# Nanobody mutations against a MarR-family regulator

Target, a MarR-family DNA-binding transcriptional regulator from Pseudomonadota: MEAFFFGYQAFTAKPDEMLARRGLSRVHHRILFFIARYPGLSVKELLGYLGVSKQALSTPLRQLVEMRLVQSVTAEDDKRKRLLGFTAEGAKLEQALRREQARILQRVFAETGEQAVEGWLAVNRALSAGRLAGGEED

Starting nanobody, numbered sequentially along its chain: QVQLVESGGGLVQPGGSLRLSCAASRSLSDVLFSGWYRQAPGKERESVASHSGDDRTAYADSVKGRFTISRDNAKNTVYLQMNSLKPEDTAVYYCTTLDYYEPELSWGQGTQVTVSS

Computed backbone of the complex, before any changes:
């Protein structure tokens, strides 16, 4: 358990410092990550990926919109559906956060080798396989 | 999703050379890991070469000194230069990448390399 805990702390430390300078936290980074990962992401889809309540999402998402890091537009095919994207400043912030995490992982993967990379992916895939509600396996 | 398309395979004589290319559908600037694997008929898929970080590479013992992995981020392409080819190098060659966003390795459909006189 300590390896997982301290590995996560090391992985998030620099991005958390960068976010803190803007009054932002880990939850904001998670939002930025999924918006970047899935262009045109809906709020409903974001809730599904984060595994949080609408109430838990609403405040941090609103903060990102008010800070002009994230923008929301109405879907062309459904007026009740909101799609999420970056502003120019939001894209720059996400890119900076991403580069710091990629730098750490590239160094660690080079030090530990490809077998460790495959093992790390396999462990995390097994851990996440039961995350869907009502089914412990996907 | 990152799509990967291999090319450059074919029939070559022993001692010949081929250069495999792997074109990615998105930028490789955030690739954490890339590699080439091969699978001969009736055999397990095996790692051939890998690339991580700032030019750190690793090779299977059977290909060291003959194969070189490289990456061109401007072209979103990973390469495998294969020299001094042997009949035992005959296989389908697959490229793979681990992108920052993807939860698993992405794989191409493969390209056939046949080394025969």
């Amino acid at each position: 358990m300590e390896a997982f805990f301290f590995g996560y702390q090391a992985f998030t430390a620099k991005p958390d410092e960068m976010l803190a300078r803007r009054g932002l936290s880990r939850v904001h980074h998670r939002i930025l990550f999924f918006i970047a990962r899935y262009p045109g992401l809906s709020v409903k889809e974001l809730l599904g990926y984060l595994g949080v309540s609408k109430q838990a999402l609403s405040t941090p998402l609103r903060q990102l919109v008010e800070m002009r890091l994230v923008q929301s537009v109405t879907a062309e095919d459904d007026k009740r559906k909101r799609l999420l994207g970056f502003t120019a400043e939001g894209a720059k912030l996400e890119q900076a956060l991403r580069r710091e995490q990629a730098r750490i992982l590239q160094r660690v993967f080079a030090e530990t080798g490809e077998q460790a990379v495959e093992g790390w992916l396999a462990v995390n895939r097994a851990l996440s396989a039961g995350r869907l509600a009502g089914g412990e396996e996907d | 999703q990152v799509q990967l398309v291999e090319s450059g395979g074919g029939l070559v004589q022993p001692g010949g050379s081929l250069r495999l290319s792997c074109a990615a559908s998105r930028s490789l600037s955030d690739v954490l890991f890339s590699g080439w694997y091969r699978q001969a008929p009736g055999k397990e898929r095996e790692s051939v070469a890998s690339h991580s970080g700032d030019d750190r590479t690793a090779y299977a013992d059977s290909v060291k000194g003959r194969f070189t992995i490289s990456r061109d981020n401007a072209k979103n392409t990973v390469y495998l230069q294969m020299n001094s080819l042997k009949p035992e190098d005959t296989a389908v060659y697959y490229c793979t990448t681990l992108d920052y966003y993807e939860p698993e390795l992405s794989w191409g459909q493969g390209t056939q390399v046949t080394v025969s006189s």

All structures and outcomes here are computed, with each verdict coming from a predicted model of the interface rather than an experiment.

## Tyr101Ser

Problem: What does Tyr101Ser, in the binder's CDR3, do to the starting design?

Solution: The modelled interface deteriorates sharply. Tyr101 rests against target Phe33, Ala36, Arg37 and Arg98, hydrogen-bonding to Glu94 and Arg98 and, through its backbone, to Arg37. The mutant cannot be placed reliably, probably because serine is too small to cover this surface. The starting design remains the running best.

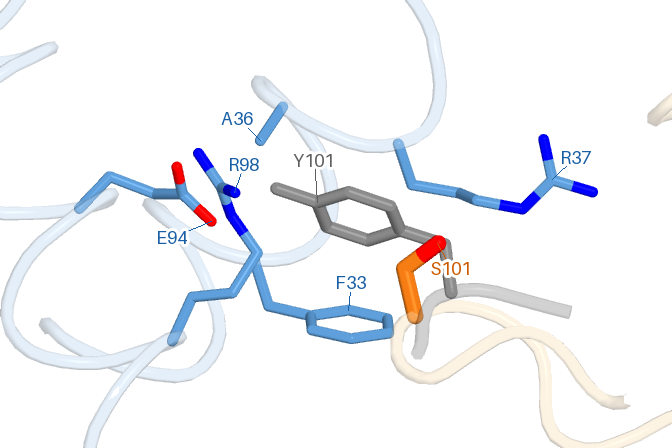
Tyr101Ser is overlaid on the earlier pose, with the old side chain gray, the new one orange, and target Phe33, Ala36, Arg37, Glu94 and Arg98 blue. Here and below, any dashes link polar atoms that lie close in one sampled model; a bond that most other predictions lack is treated as absent in the text.

## Leu98Ser

Problem: How does the binder respond to Leu98Ser in CDR3?

Solution: A large deterioration of the modelled interface follows. Leucine meets the hydrophobic target residues Phe109 and Leu121, whereas the mutant has no dependable pose. Short, polar serine presumably leaves that patch poorly filled, and Leu98 stays.

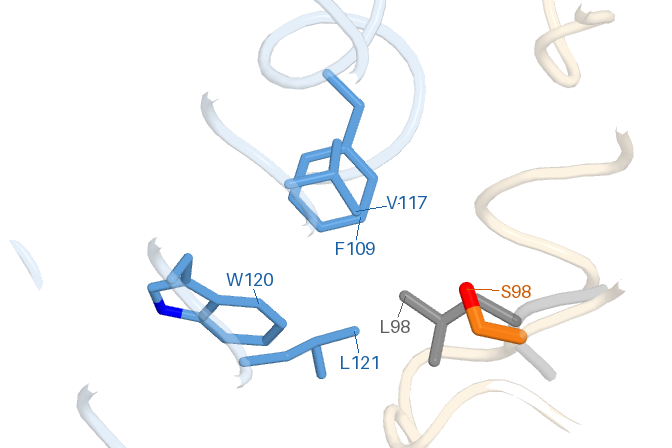
Leu98Ser is overlaid on the earlier pose near target Phe109, Val117, Trp120 and Leu121.

## Asp30Glu/Tyr101Ser

Problem: What happens when Asp30Glu in CDR1 accompanies Tyr101Ser?

Solution: The modelled interface deteriorates severely, and the pair is dropped. Binder Asp30 lies against target Arg98 and forms a salt bridge with it. Glutamate keeps the charge with a longer reach, but no trustworthy pose emerges. Tyr101Ser is damaging enough alone, so Asp30Glu cannot be judged.

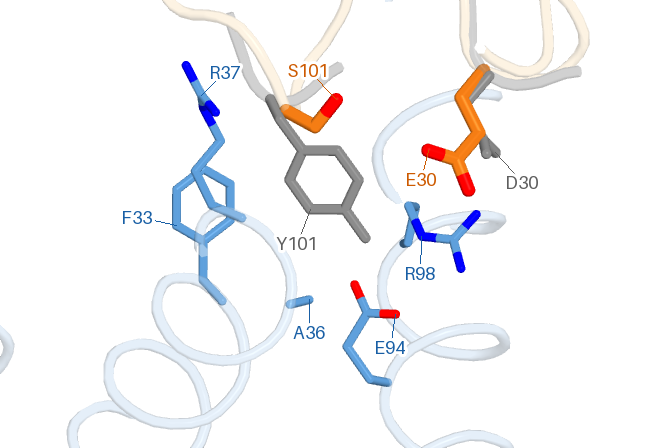
Asp30Glu/Tyr101Ser is overlaid on the earlier pose beside target Phe33, Arg37, Glu94 and Arg98.

## Leu32Phe

Problem: What is the effect of Leu32Phe in the binder's CDR1?

Solution: The modelled interface deteriorates greatly. Leu32 nestles against target Ala102, Leu105 and Phe109, and with phenylalanine the binder's position becomes uncertain. Both side chains are hydrophobic, so the site seems sensitive to size and shape. Leucine is retained.

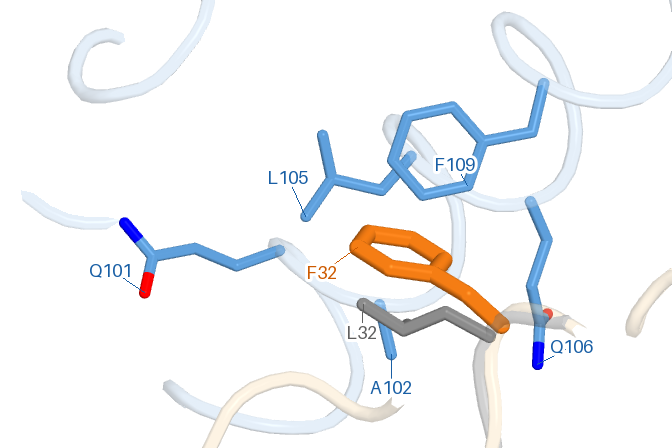
Leu32Phe is overlaid on the earlier pose among target Ala102, Leu105, Gln106 and Phe109.

## Tyr101Asn

Problem: How does asparagine serve in CDR3, in the mutant Tyr101Asn?

Solution: It makes the modelled interface deteriorate steeply and is rejected. No reliable pose is found. An amide can form hydrogen bonds, but it lacks the broad face that tyrosine lays against target Phe33, Ala36, Arg37 and Arg98. As with serine, the missing ring is the likely cause.

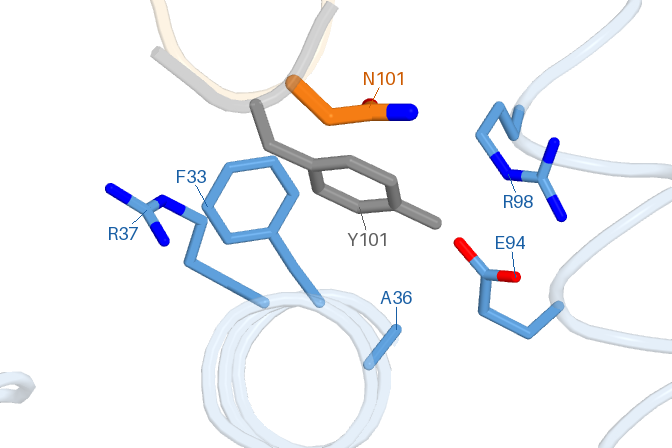
Tyr101Asn is overlaid on the earlier pose next to target Phe33, Ala36, Arg37, Glu94 and Arg98.

## Gly53Pro/Tyr100Phe

Problem: What comes of combining Gly53Pro in CDR2 with Tyr100Phe in CDR3?

Solution: The modelled interface deteriorates, so neither is kept. Pro53 sits against target Gln106, which glycine only grazes. Phe100 preserves tyrosine's packing with target Phe33, Arg98 and Gln101 and adds Ala102, but loses the hydrogen bond to Gln101.

Elsewhere, binder Ser52 loses its hydrogen bond to the target's Gln106 backbone, binder Asp30 stops packing against target Arg98, and binder Arg26 is no longer near the like-charged target Arg37. The missing hydroxyl or proline's rigidity could be responsible, and this mutant cannot separate them.

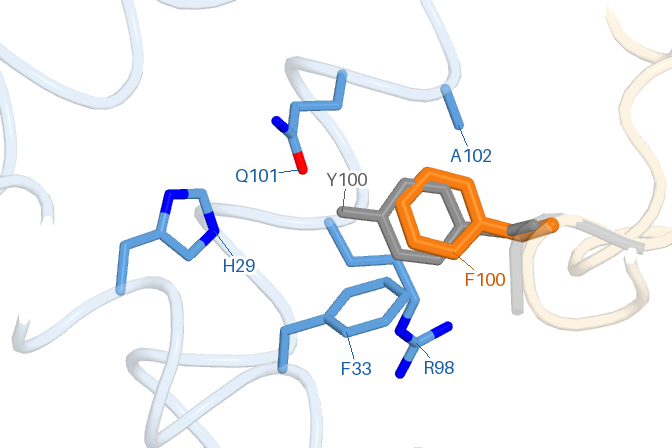
Tyr100Phe is shown with target His29, Phe33, Arg98, Gln101 and Ala102.

## Leu32Lys

Problem: Where does the CDR1 mutation Leu32Lys leave the design?

Solution: The modelled interface suffers a major deterioration, with no credible placement of the binder. Lysine would bring a charge to the nonpolar surface of target Ala102, Leu105 and Phe109. Taken with the phenylalanine result, this suggests that both leucine's shape and its hydrophobicity matter. Leu32 stays.

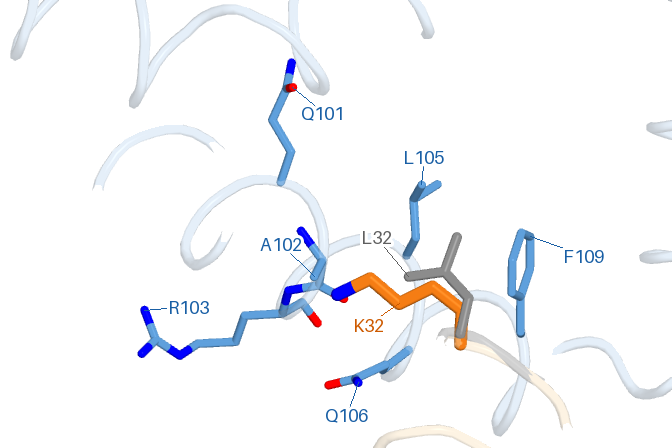
Leu32Lys is overlaid on the earlier pose near target Ala102, Arg103, Leu105 and Phe109.

## Arg26Met/Gly53Glu

Problem: How do Arg26Met in CDR1 and Gly53Glu in CDR2 fare together?

Solution: The modelled interface deteriorates drastically, and both are discarded. Methionine removes a positive charge near target Arg37, which should ease repulsion, while glutamate adds bulk and charge where glycine brushes target Gln106. Both mutants that replace Gly53 fare worse, hinting that its small size or flexibility helps, but neither isolates it. Without a firm pose, the cause remains open.

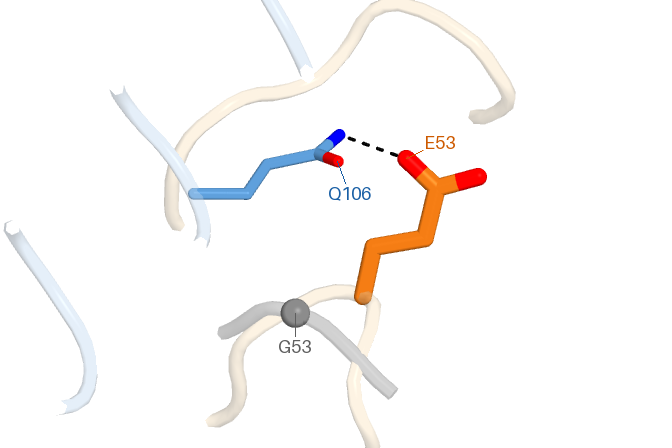
Gly53Glu is shown beside target Gln106.

## Tyr100His

Problem: What follows from exchanging rings in CDR3 with Tyr100His?

Solution: The modelled interface deteriorates heavily and the pose becomes unreliable. Binder Tyr100 lies against target Phe33, Arg98 and Gln101 and hydrogen-bonds to Gln101. Smaller, more polar histidine probably cannot supply the same packing and reach, so tyrosine remains.

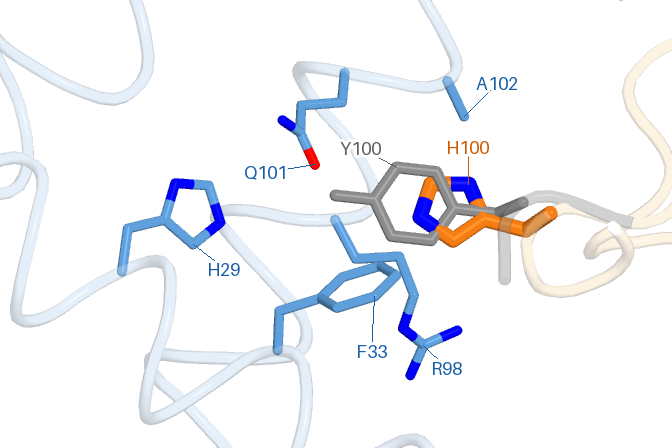
Tyr100His is shown among target His29, Phe33, Arg98, Gln101 and Ala102.

## Tyr100Gly

Problem: What does Tyr100Gly do at the same CDR3 position?

Solution: Again the modelled interface deteriorates sharply, and the mutant is set aside. Glycine offers no side chain to target Phe33, Arg98 or Gln101 and may loosen the loop. The lack of a settled pose fits the idea that a large ring anchors this site.

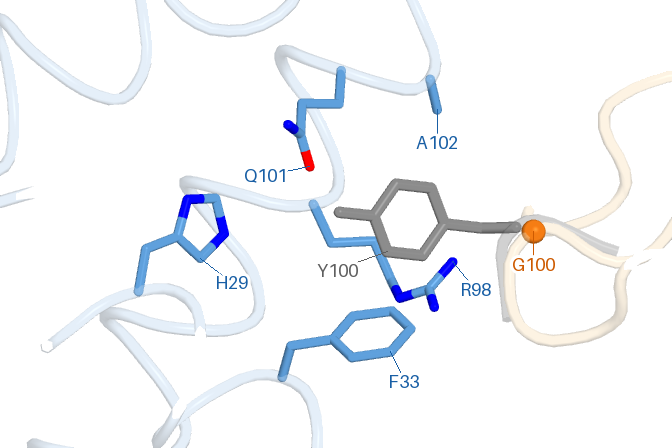
Tyr100Gly is shown with target His29, Phe33, Arg98, Gln101 and Ala102.

## Ser50Lys/Leu98Trp

Problem: What results from Ser50Lys in CDR2 plus Leu98Trp in CDR3?

Solution: The deterioration of the modelled interface is large, and neither mutation is adopted. Binder Ser50 only skims target Glu114. Lysine could in principle pair with that acid, but no dependable pose supports this. Tryptophan may crowd target Phe109 and Leu121, where leucine fits, though either mutation could be at fault.

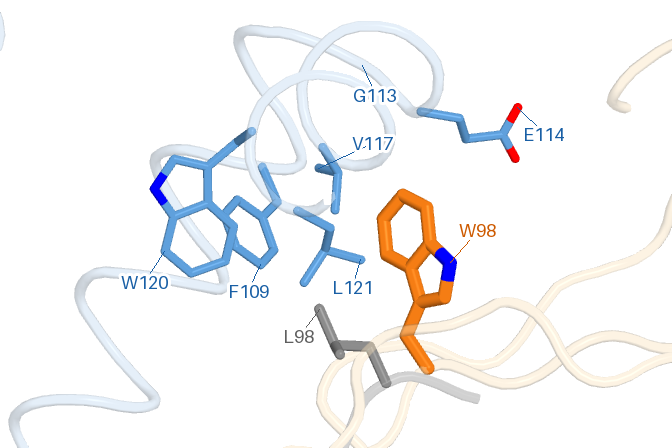
Leu98Trp is shown near target Phe109, Glu114, Val117, Trp120 and Leu121.

## Phe33Asn/Leu98Ile

Problem: How does the binder take Phe33Asn in CDR1 with Leu98Ile in CDR3?

Solution: The modelled interface deteriorates severely, leaving the running best unchanged. Asparagine replaces a ring lying against target Glu114 with a polar group. Isoleucine branches closer to the backbone than leucine, which might spoil the fit with target Phe109 and Leu121. The pose is uncertain, and the two effects cannot be told apart.

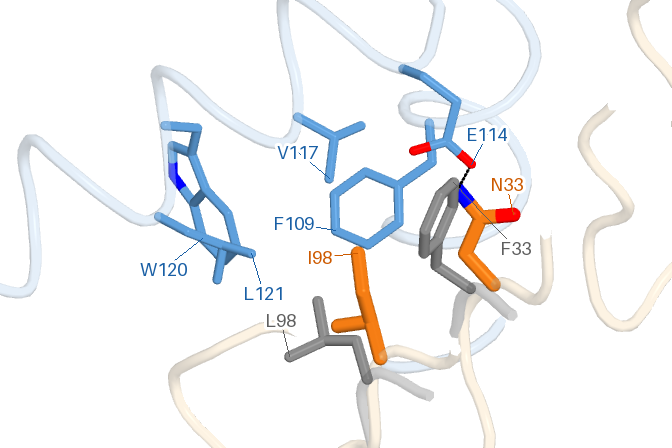
Phe33Asn/Leu98Ile is shown with target Phe109, Glu114, Val117 and Leu121.

## Arg56Ala/Glu102Lys

Problem: What is the outcome of Arg56Ala in CDR2 with Glu102Lys in CDR3?

Solution: The modelled interface deteriorates greatly, and the pair is rejected with no reliable pose. Alanine removes the long side chain that contacts target Ala110. Lysine puts a like charge where binder Glu102 forms a salt bridge with target Arg37. Repulsion is a plausible cause, although it is not tested alone.

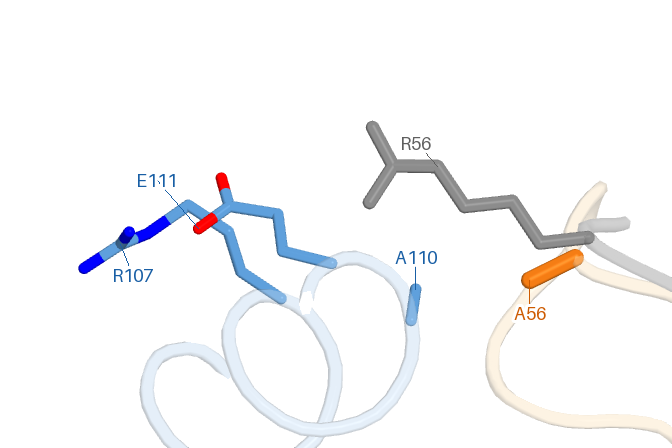
Arg56Ala is overlaid on the earlier pose beside target Arg107, Ala110 and Glu111.

## Phe33Val

Problem: What happens with Phe33Val in the binder's CDR1?

Solution: The modelled interface improves, and this mutant becomes the running best. Phenylalanine presses against target Glu114, whereas valine only lightly touches Glu114 and Val117. Binder Ser47 and Ser50 now lie against Glu114, and binder Tyr37 against target Glu118. Ser47 loses its hydrogen bond to Glu114, binder Leu105 leaves target Leu121, and binder Arg26 is no longer close to target Arg37.

A smaller side chain may let its neighbors settle against the target's acidic stretch. Whether valine's nonpolar character also matters is unclear, since asparagine appears here only alongside Leu98Ile.

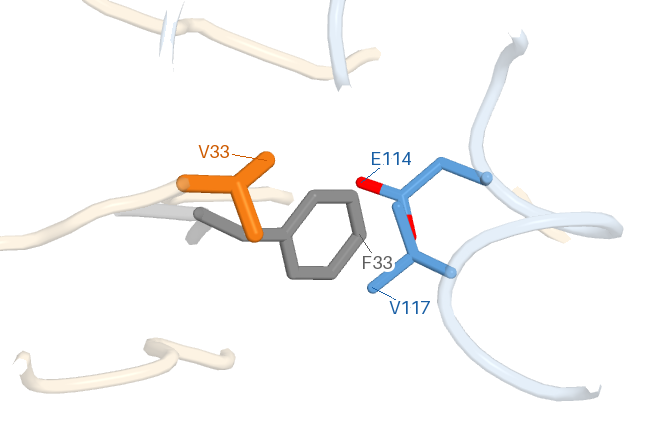
Phe33Val is shown next to target Glu114 and Val117.

## Ser52Tyr/Tyr101Phe

Problem: With Val33 in place, what do Ser52Tyr in CDR2 and Tyr101Phe in CDR3 do?

Solution: Together they improve the modelled interface and give a new running best. Ser52 touches target Gln106 and hydrogen-bonds to its backbone, while Tyr52 instead covers target Phe109 and Ala110. Phe101 keeps the packing with target Phe33, Ala36, Arg37 and Arg98 and shows a backbone hydrogen bond to Arg37, but gives up tyrosine's bonds to Glu94 and Arg98. Binder Ser47 stops packing against target Glu114.

Added hydrophobic contact may explain the gain, though neither mutation can be credited alone. Given the serine and asparagine results, position 101 appears to need its ring more than its hydroxyl.

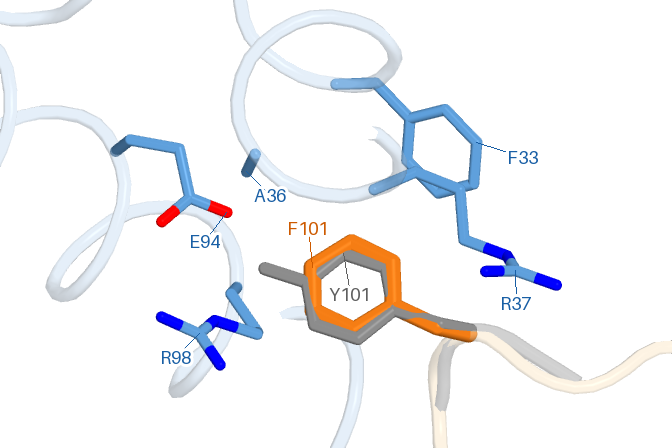
Tyr101Phe is shown among target Phe33, Ala36, Arg37, Glu94 and Arg98.

## Ala58Lys

Problem: What does Ala58Lys in CDR2 do to the running best?

Solution: The modelled interface is essentially unchanged, so alanine stays. Ala58 has no consistent target contact, whereas Lys58 hydrogen-bonds to the backbone of target Ala110. Binder Ser47 also packs against target Glu114, and binder Tyr52 hydrogen-bonds to it. These additions bring no clear benefit, perhaps because exposed hydrogen bonds compete with water.

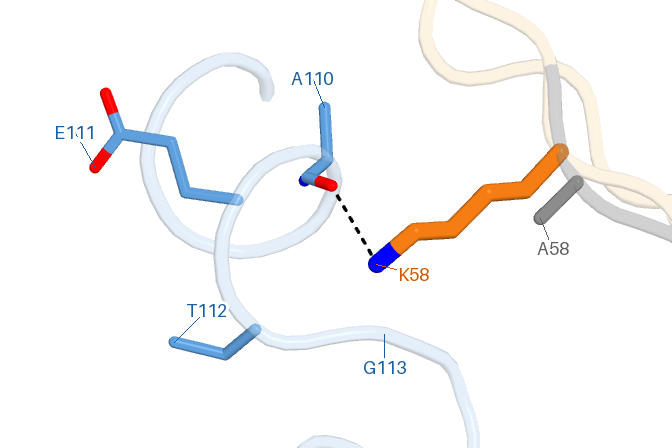
Ala58Lys is shown near target Ala110, Glu111, Thr112 and Gly113.

## Asp54Glu

Problem: What does lengthening a CDR2 acid with Asp54Glu do?

Solution: The modelled interface holds about level, and the mutation is not carried forward. Neither acid makes lasting contact with the target, which probably explains the indifference. Binder Ser47 gains packing against target Glu114, without evident effect.

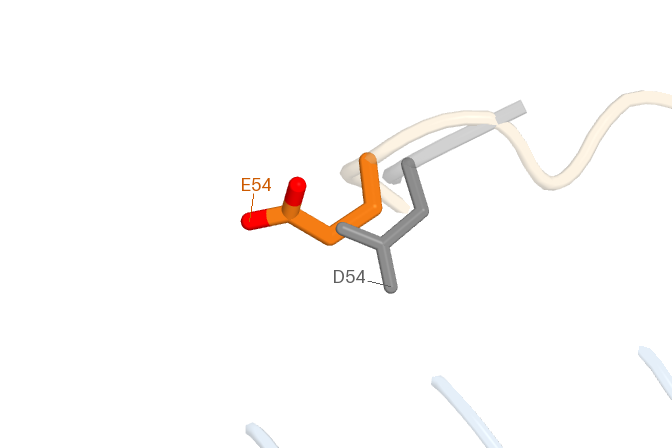
Asp54Glu is shown with no target residue close enough to draw.

## The resulting design

The overall best carries Phe33Val/Ser52Tyr/Tyr101Phe. Its modelled interface is greatly improved over the start, though predicted with only moderate confidence.

Final sequence: QVQLVESGGGLVQPGGSLRLSCAASRSLSDVLVSGWYRQAPGKERESVASHYGDDRTAYADSVKGRFTISRDNAKNTVYLQMNSLKPEDTAVYYCTTLDYFEPELSWGQGTQVTVSS

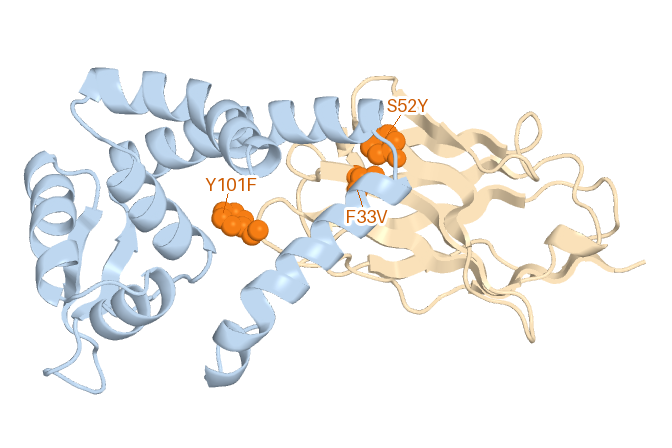
The final complex shows the target in pale blue, the binder in pale orange and the mutated side chains as orange spheres.

## What this target wants

The predictions favor large aromatic rings in CDR3 against target Phe33 and Arg98: tyrosine at binder position 100, hydrogen-bonded to target Gln101, and phenylalanine or tyrosine at 101. They also favor leucine at binder position 32, against target Ala102, Leu105 and Phe109, and at 98, against target Leu121. Valine is preferred to phenylalanine at binder position 33. Binder Tyr52, tested only together with Phe101, covers target Phe109 and Ala110.

Polar contacts complete the final model, though their individual worth is untested. Binder Asp30, Glu102 and Glu104 form salt bridges with target Arg98, Arg37 and Arg125, respectively. Binder Tyr37, Ser47 and Ser50 hydrogen-bond to target Glu114, with Tyr37 also reaching Glu118.

The predictions argue against small or polar replacements for the CDR3 rings, bulk or charge at binder position 32, and serine at 98. Paired mutants also suggest caution over other shapes at 98, replacing Gly53 and reversing the charge at 102. The peripheral changes tried at 54 and 58 offer little.